The site on this SlyX family protein posed a problem of mixed chemistry. Two helical stretches and the loop between them set acidic side chains beside glutamines and leucines, so a binder had to cover nonpolar surface while compensating polar groups for the water they lost.

Target: MARPNTRFELTVQDMDLIESALHTQKQALCDQLCEMTQPDEDLKSDLSDIQELLGRLHNQKEFYRPTTAPYVGG

Starting antibody Fv: VH: QVQLVQSGAEVKKPGASVKVSCKASGYTSTFSHSNWMRQAPGQGLEWMGWISPLNGKTTYADKFQGRVTFTLDTSISTAYMELSRLRSDDTAVYYCARISKDTAQLEYWGQGTLVTVSS VL: DVVMTQSPLSLPVTLGQPASISCRSSQSLLLDDGNNDLHWYLQKPGQSPQLLIYLASNRVSGVPDRFSGSGSGTDFTLKISRVEAEDVGVYYCMQKLKGRRTFGQGTKLEIK

Modelled complex:
Amino acid sequence: MARPNTRFELTVQDMDLIESALHTQKQALCDQLCEMTQPDEDLKSDLSDIQELLGRLHNQKEFYRPTTAPYVGG
Amino acid sequence: QVQLVQSGAEVKKPGASVKVSCKASGYTSTFSHSNWMRQAPGQGLEWMGWISPLNGKTTYADKFQGRVTFTLDTSISTAYMELSRLRSDDTAVYYCARISKDTAQLEYWGQGTLVTVSS
Amino acid sequence: DVVMTQSPLSLPVTLGQPASISCRSSQSLLLDDGNNDLHWYLQKPGQSPQLLIYLASNRVSGVPDRFSGSGSGTDFTLKISRVEAEDVGVYYCMQKLKGRRTFGQGTKLEIK
């Protein structure tokens, strides 16, 4: 059986869209947890998964460098 | 008002598989895990595991690991539990359940699905 | 897994009299926030389970005040101050430590 594709080619703009969608999901999950009389540990675990992914995406984006250096003007 | 409606009763032979559906309606939360329990005749409740609607992540109770699979079809708000390699001691009523935001505990339960496994 | 042990398993009660059900866990159910992760369900004949008490002592909205829960750590009690006919069914305690649920064996309450 063929294995699922685990490699994706994404632009910086694609990554920005993905991160924005994850922030929206993060906020919605946070809002739901705040509505609860007692926070659910399963939902908190889901929130932690989103936060971890956002951190990994942020770290990997920080290694991107443009081919042109910024100019310092006087 | 939240309702969980399960598929109808099933009769199966040993060695077969069964797939039970659980359709949610009237709910306001999209993140509640779908939990599955079963209850053999005259016996107590037994938790089988859950599936997260966020990313499809599953947790299975050790007893069922390798024989049970949970899936979701979010387009129709339906969770599925499939149990394979059925044995006579898998005869039970199977329940789906979800938490409420008021208590964070399983308050919404399906009506139950009787699965009978007989030779 | 956390083992939940209920006693008694069969509880015949005279209508109008008190009833008490014990639940013991193999591990402490005390959470970091001071709550206990112990919940009580009633399964009336022919019905799905219904939540009565959550976090050891909190009654779900609509549950009569004759039901009360108490306990901490590993030892918990559900009390019914005056049993009514509608209280017949099987009572289960349940815990959810580390996202994995286990139930007690059940206590069948009957009117004698």

All structures and binding outcomes here were predicted, not measured. Numbering is sequential along each chain; H: and L: mark the binder's heavy and light chains, and target residues carry no prefix.

At the start, H:F31 lay against Q25, A28, L29 and Q32, while H:H33 and H:S52 hydrogen-bonded to D46. Salt bridges joined H:K57 to D49, H:K101 to E35 and L:K96 to D40. Each design was built on, and compared with, the best so far: the incumbent.

## Design 1

From what the model said, D to E at position H:102 likely had little effect on binding. Both residues made a backbone hydrogen bond with T37, and the extra methylene changed neither charge nor partner. The starting design remained the incumbent.

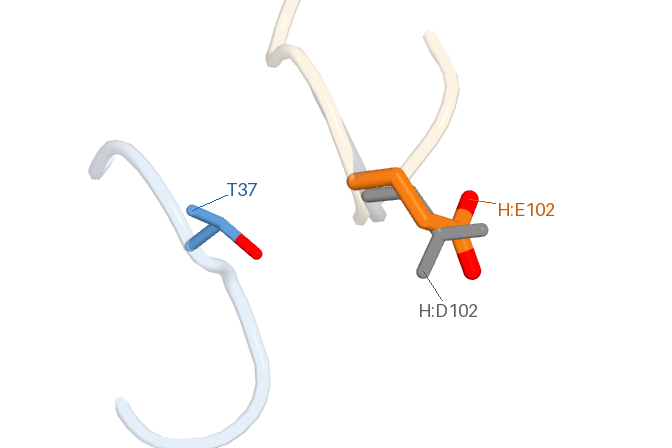
D to E at H:102 beside T37, with the old side chain gray, the new one orange and target residues blue. In every panel, a dashed line is a polar contact in that particular model; the description keeps to bonds found in a majority of the models.

## Design 2

Carrying H to Y at position H:33, K to L at H:101 and R to N at L:101, the binder was predicted to attach far less firmly. H:H33 had touched D42 and D46, H:K101 had paired with E35, and L:R101 had grazed D42. No reliable complex emerged. Removing two positive charges near acids may have contributed, but no swap was isolated, and none was kept.

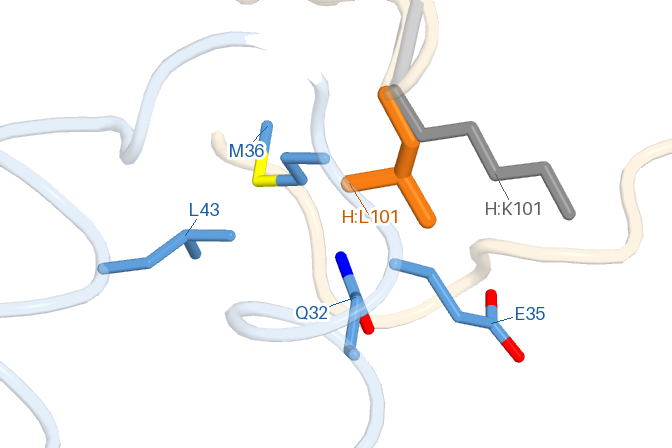
K to L at H:101, overlaid on the earlier pose, with Q32, E35, M36 and L43.

## Design 3

Quick pass on S to R at position H:32, K to R at H:101 and K to L at L:96: the set seemed to hurt predicted binding badly and was dropped. The binder could not be placed with confidence. Leucine could not preserve the L:K96 salt bridge to D40, and arginine may have been too bulky where H:S32 had skimmed L43.

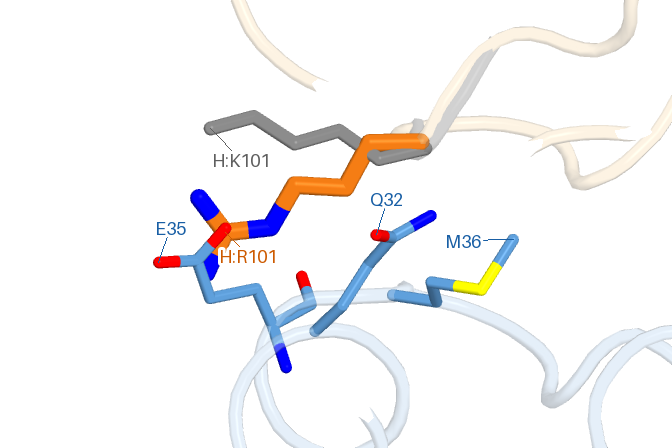
K to R at H:101, overlaid on the earlier pose, with Q32, E35 and M36.

## Design 4

Incorporating N to Y at position L:35 and G to Y at L:99 was expected to reduce affinity. L:Y35 only brushed the target loop, much as asparagine had, while L:Y99 covered E41, D42 and S45 where glycine had hardly reached D42. L:D33 gained a hydrogen bond to Q38, and H:D102 lost its bond to T37. Shielding acids from water perhaps cost more than the packing returned. The incumbent stayed.

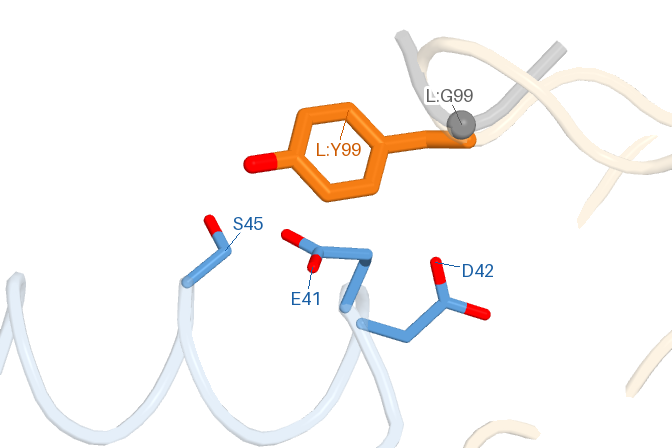
G to Y at L:99, with E41, D42 and S45.

## Design 5

By the model's account, K to N at position H:57 with A to K at H:104 likely diminished binding greatly. The first swap removed the charge paired with D49; the second put a long side chain where alanine had fitted against D40. Either could have mattered, and there was no trustworthy structure to consult. Both were discarded.

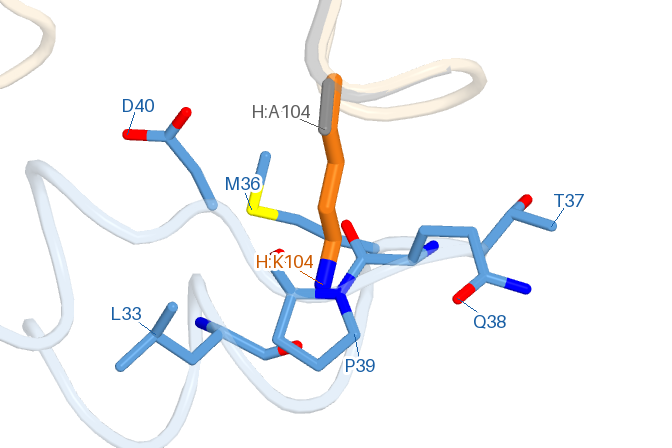
A to K at H:104, overlaid on the earlier pose, with L33 and M36 through D40.

## Design 6

With L to I at position H:54, the binder was predicted to attach more firmly. Isoleucine kept leucine's contacts with Q25, D46 and I50 and added L29, so branching nearer the backbone apparently suited this setting. H:F31 gained a backbone hydrogen bond to Q32 but left Q25, and H:S29 lost its bond to Q32. This became the incumbent.

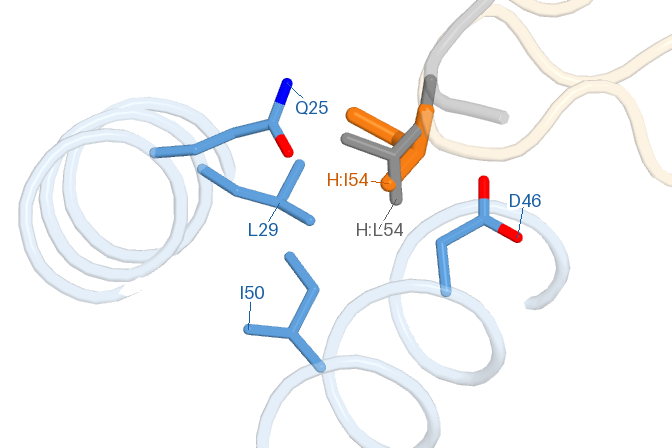
L to I at H:54, with Q25, L29, D46 and I50.

## Design 7

Quick pass on S to N at position H:29, H to Y at H:33 and S to K at H:52: together they seemed to help predicted binding. H:N29 packed against and hydrogen-bonded to Q32, which serine had only grazed. H:Y33 kept histidine's hydrogen bond to D46 and lay against D42 and D46, while H:K52 replaced a hydrogen bond to D46 with a salt bridge.

Nearby, a backbone bond to Q32 passed from H:F31 to H:T30, H:F31 regained Q25, and H:I54 left L29. Better pairing of Q32 and D46 plausibly explained the gain, though no single swap could be credited. All three entered the incumbent.

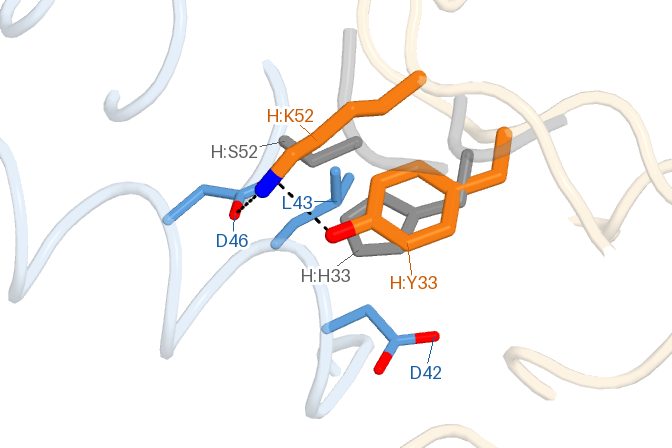
H to Y at H:33 and S to K at H:52, with D42, L43 and D46.

## Design 8

Incorporating Y to N at position H:33, I to S at H:54 and D to R at H:102 sharply reduced predicted affinity. No dependable binding mode was found. The two smaller side chains probably gave up packing against D42, D46 and Q25, whereas H:D102 had been only marginally in touch with T37 and Q38. The incumbent held.

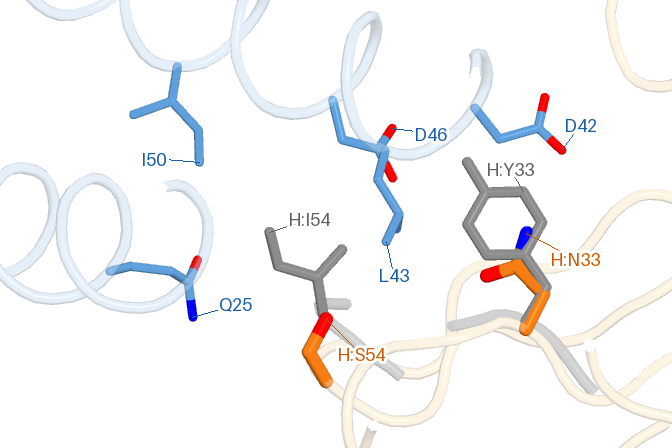
Y to N at H:33 and I to S at H:54, overlaid on the earlier pose, with Q25, D42, D46 and I50.

## Design 9

According to the model, Y to R at position H:33 with E to A at H:107 likely weakened binding severely, leaving the complex uncertain. H:E107 had made no lasting target contact, so suspicion fell on the loss of the ring against D42 and D46, although an indirect effect remained possible. Neither swap was retained.

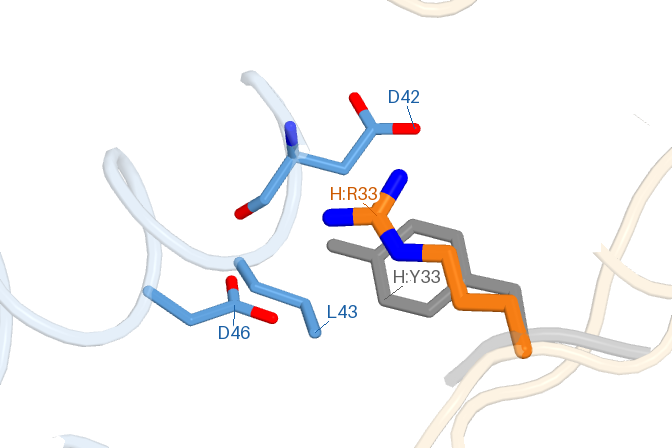
Y to R at H:33, overlaid on the earlier pose, with D42, L43 and D46.

## Design 10

Carrying only Y to K at position H:33, the binder was expected to hold far less firmly. A cation beside D42 and D46 might look attractive, yet no convincing arrangement resulted. With H:K52 already serving D46, this position seemed to need a flat, hydrogen-bonding ring more than another charge. Tyrosine stayed.

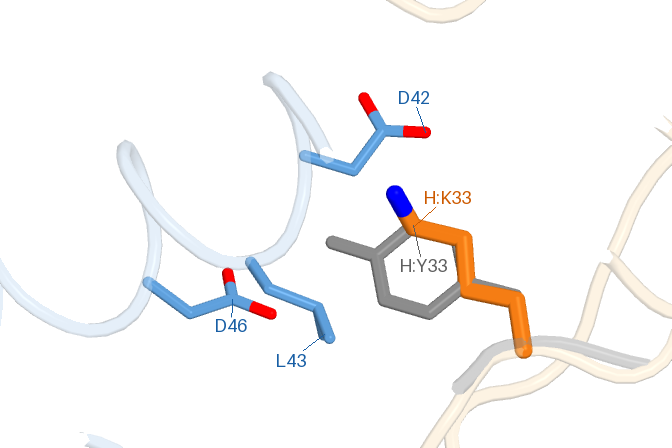
Y to K at H:33, overlaid on the earlier pose, with D42, L43 and D46.

## Design 11

A quick look at Y to R at position H:33 and A to Y at H:104: the pair seemed very harmful to modelled binding and was set aside. The geometry was unresolved. The ring at H:33 was again missing, and tyrosine may have crowded the spot where H:A104 had met Q38 and D40.

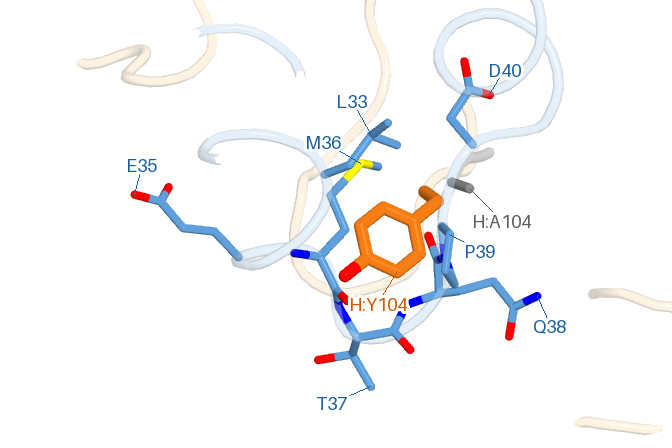
A to Y at H:104, overlaid on the earlier pose, with L33 and E35 through D40.

## Design 12

Incorporating F to L at position H:31, K to H at L:96 and G to N at L:99 left predicted affinity about the same. H:L31 kept A28, L29 and Q32 and added a backbone bond to Q32, but lost Q25 and L43. The L:K96 salt bridges to D40 and D42 gave way to hydrogen bonds to D42 from L:H96 and L:N99. Gains elsewhere, including an H:K101 bridge to E35, may have balanced the losses. The incumbent was unchanged.

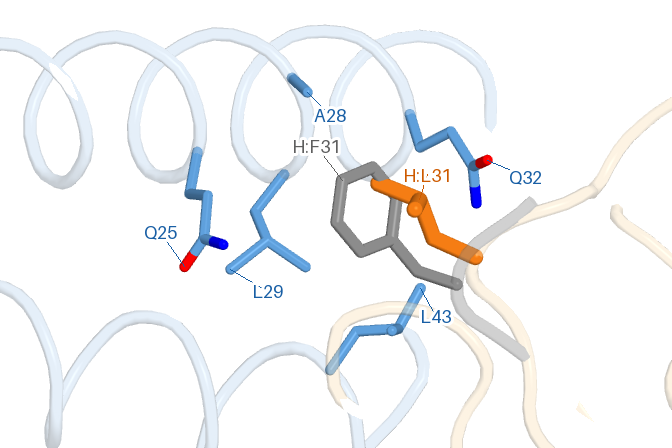
F to L at H:31, with Q25, A28, L29, Q32 and L43.

## Design 13

From what the model said, K to M at position H:101 likely diminished binding greatly, and no credible complex formed. Lysine had rested against M36 and made backbone-to-backbone hydrogen bonds with T37 and Q38. Methionine could in principle do both, so these contacts did not explain the result. The charge near E35 may have mattered, and lysine was kept.

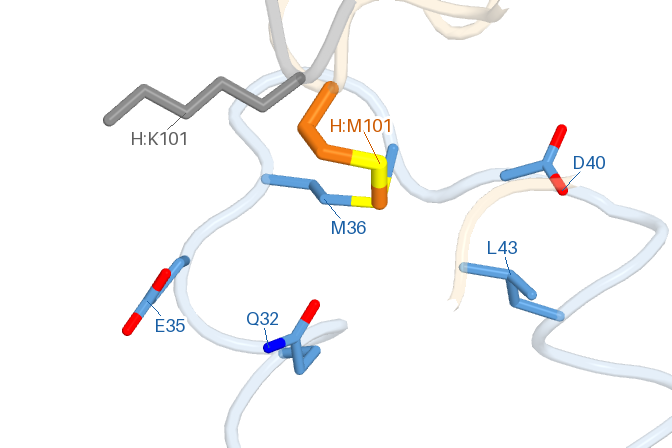
K to M at H:101, overlaid on the earlier pose, with Q32, E35, M36 and D40.

## Design 14

Bearing I to L at position H:54 and D to S at L:37, the binder was predicted to attach more firmly. The restored leucine lay against D46, whereas isoleucine had touched Q25. Neither residue at L:37 contacted the target steadily, so the contacts offered little explanation. Removing a negative charge may have eased repulsion from the acidic site, or the preference at H:54 may have shifted with its new neighbours. Both swaps joined the incumbent.

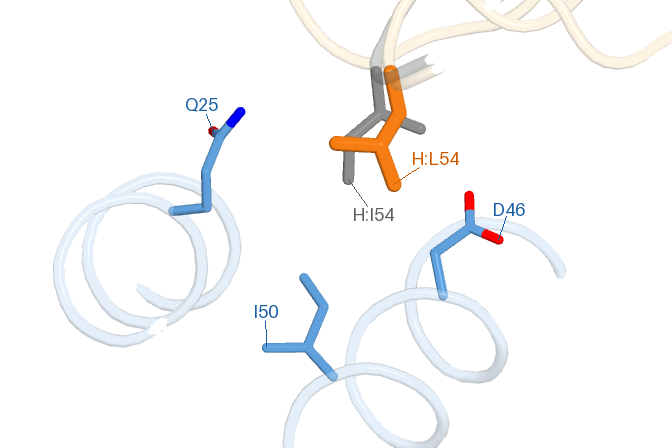
I to L at H:54, with Q25, D46 and I50.

## Design 15

Quick pass on T to S at position H:103, L to Q at L:55 and K to Y at L:96: they seemed to hurt computed binding badly. H:S103 gained a hydrogen bond to T37, but L:Q55 loosened the packing against Q38, and L:Y96 traded salt bridges with D40 and D42 for contact with E41. H:T30 also lost its bonds to Q32. New backbone bonds to the target loop apparently could not compensate, and the incumbent stood.

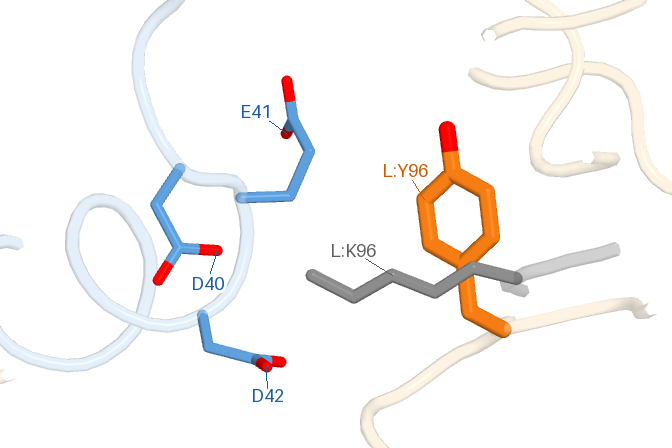
K to Y at L:96, with D40, E41 and D42.

## Design 16

Introducing K to H at position H:52 and G to A at L:99 was expected to reduce affinity steeply. Histidine, shorter and mostly neutral, offered D46 a hydrogen bond in place of a salt bridge, and L:A99 lost glycine's faint contact with D42. H:N29 and H:T30 each lost a hydrogen bond to Q32. These losses seemingly outweighed a new L:R101 bridge to D42, and neither swap was kept.

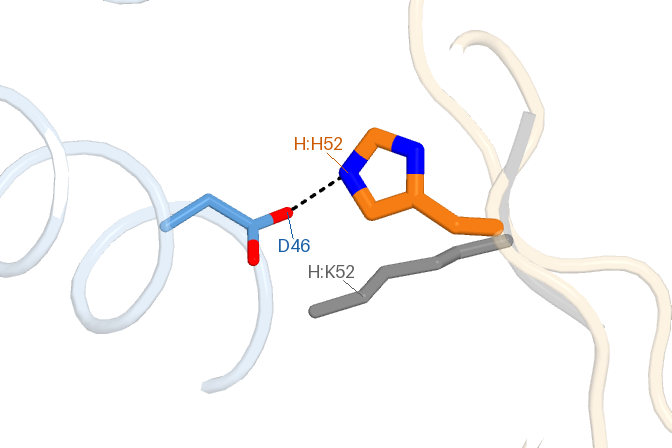
K to H at H:52, with D46.

## The final incumbent

Design 14 was the best overall, with far better predicted binding than the start and a moderately confident interface. Its net swaps were S to N at H:29, H to Y at H:33, S to K at H:52 and D to S at L:37.

Final sequence: VH: QVQLVQSGAEVKKPGASVKVSCKASGYTNTFSYSNWMRQAPGQGLEWMGWIKPLNGKTTYADKFQGRVTFTLDTSISTAYMELSRLRSDDTAVYYCARISKDTAQLEYWGQGTLVTVSS VL: DVVMTQSPLSLPVTLGQPASISCRSSQSLLLDDGNNSLHWYLQKPGQSPQLLIYLASNRVSGVPDRFSGSGSGTDFTLKISRVEAEDVGVYYCMQKLKGRRTFGQGTKLEIK

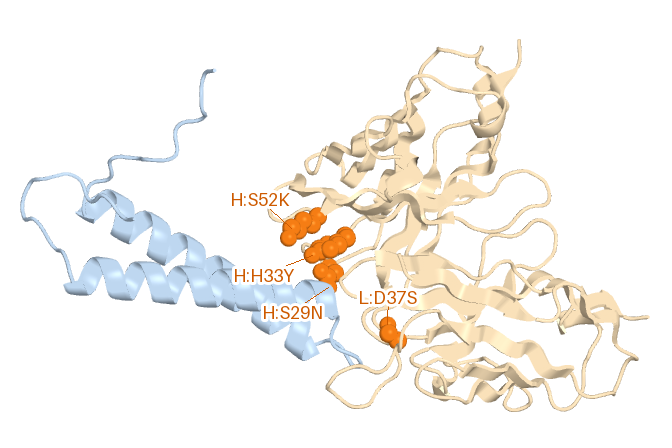
The whole final complex, with the target pale blue, the binder pale orange and side chains that differ from the start as orange spheres.

The predictions favored a hydrogen-bonding ring at H:33 and lysine at H:52 converging on D46, with H:N29 and H:T30 as polar partners for Q32. Against the helices they favored nonpolar side chains: phenylalanine at H:31, where leucine was tolerated in combination, and leucine or isoleucine at H:54, depending on context. Along the loop they favored lysine at H:101, a small residue at H:104 and lysine at L:96 for D40 and D42, though histidine there held level alongside other swaps.

The clearest things to avoid, each tested alone, were lysine in place of the H:33 ring and methionine in place of H:K101. Combined swaps argued more tentatively against bulk at H:104 or L:99, and against leucine or tyrosine at L:96. Acidic as this target was, the predictions favored positive charge only at particular positions.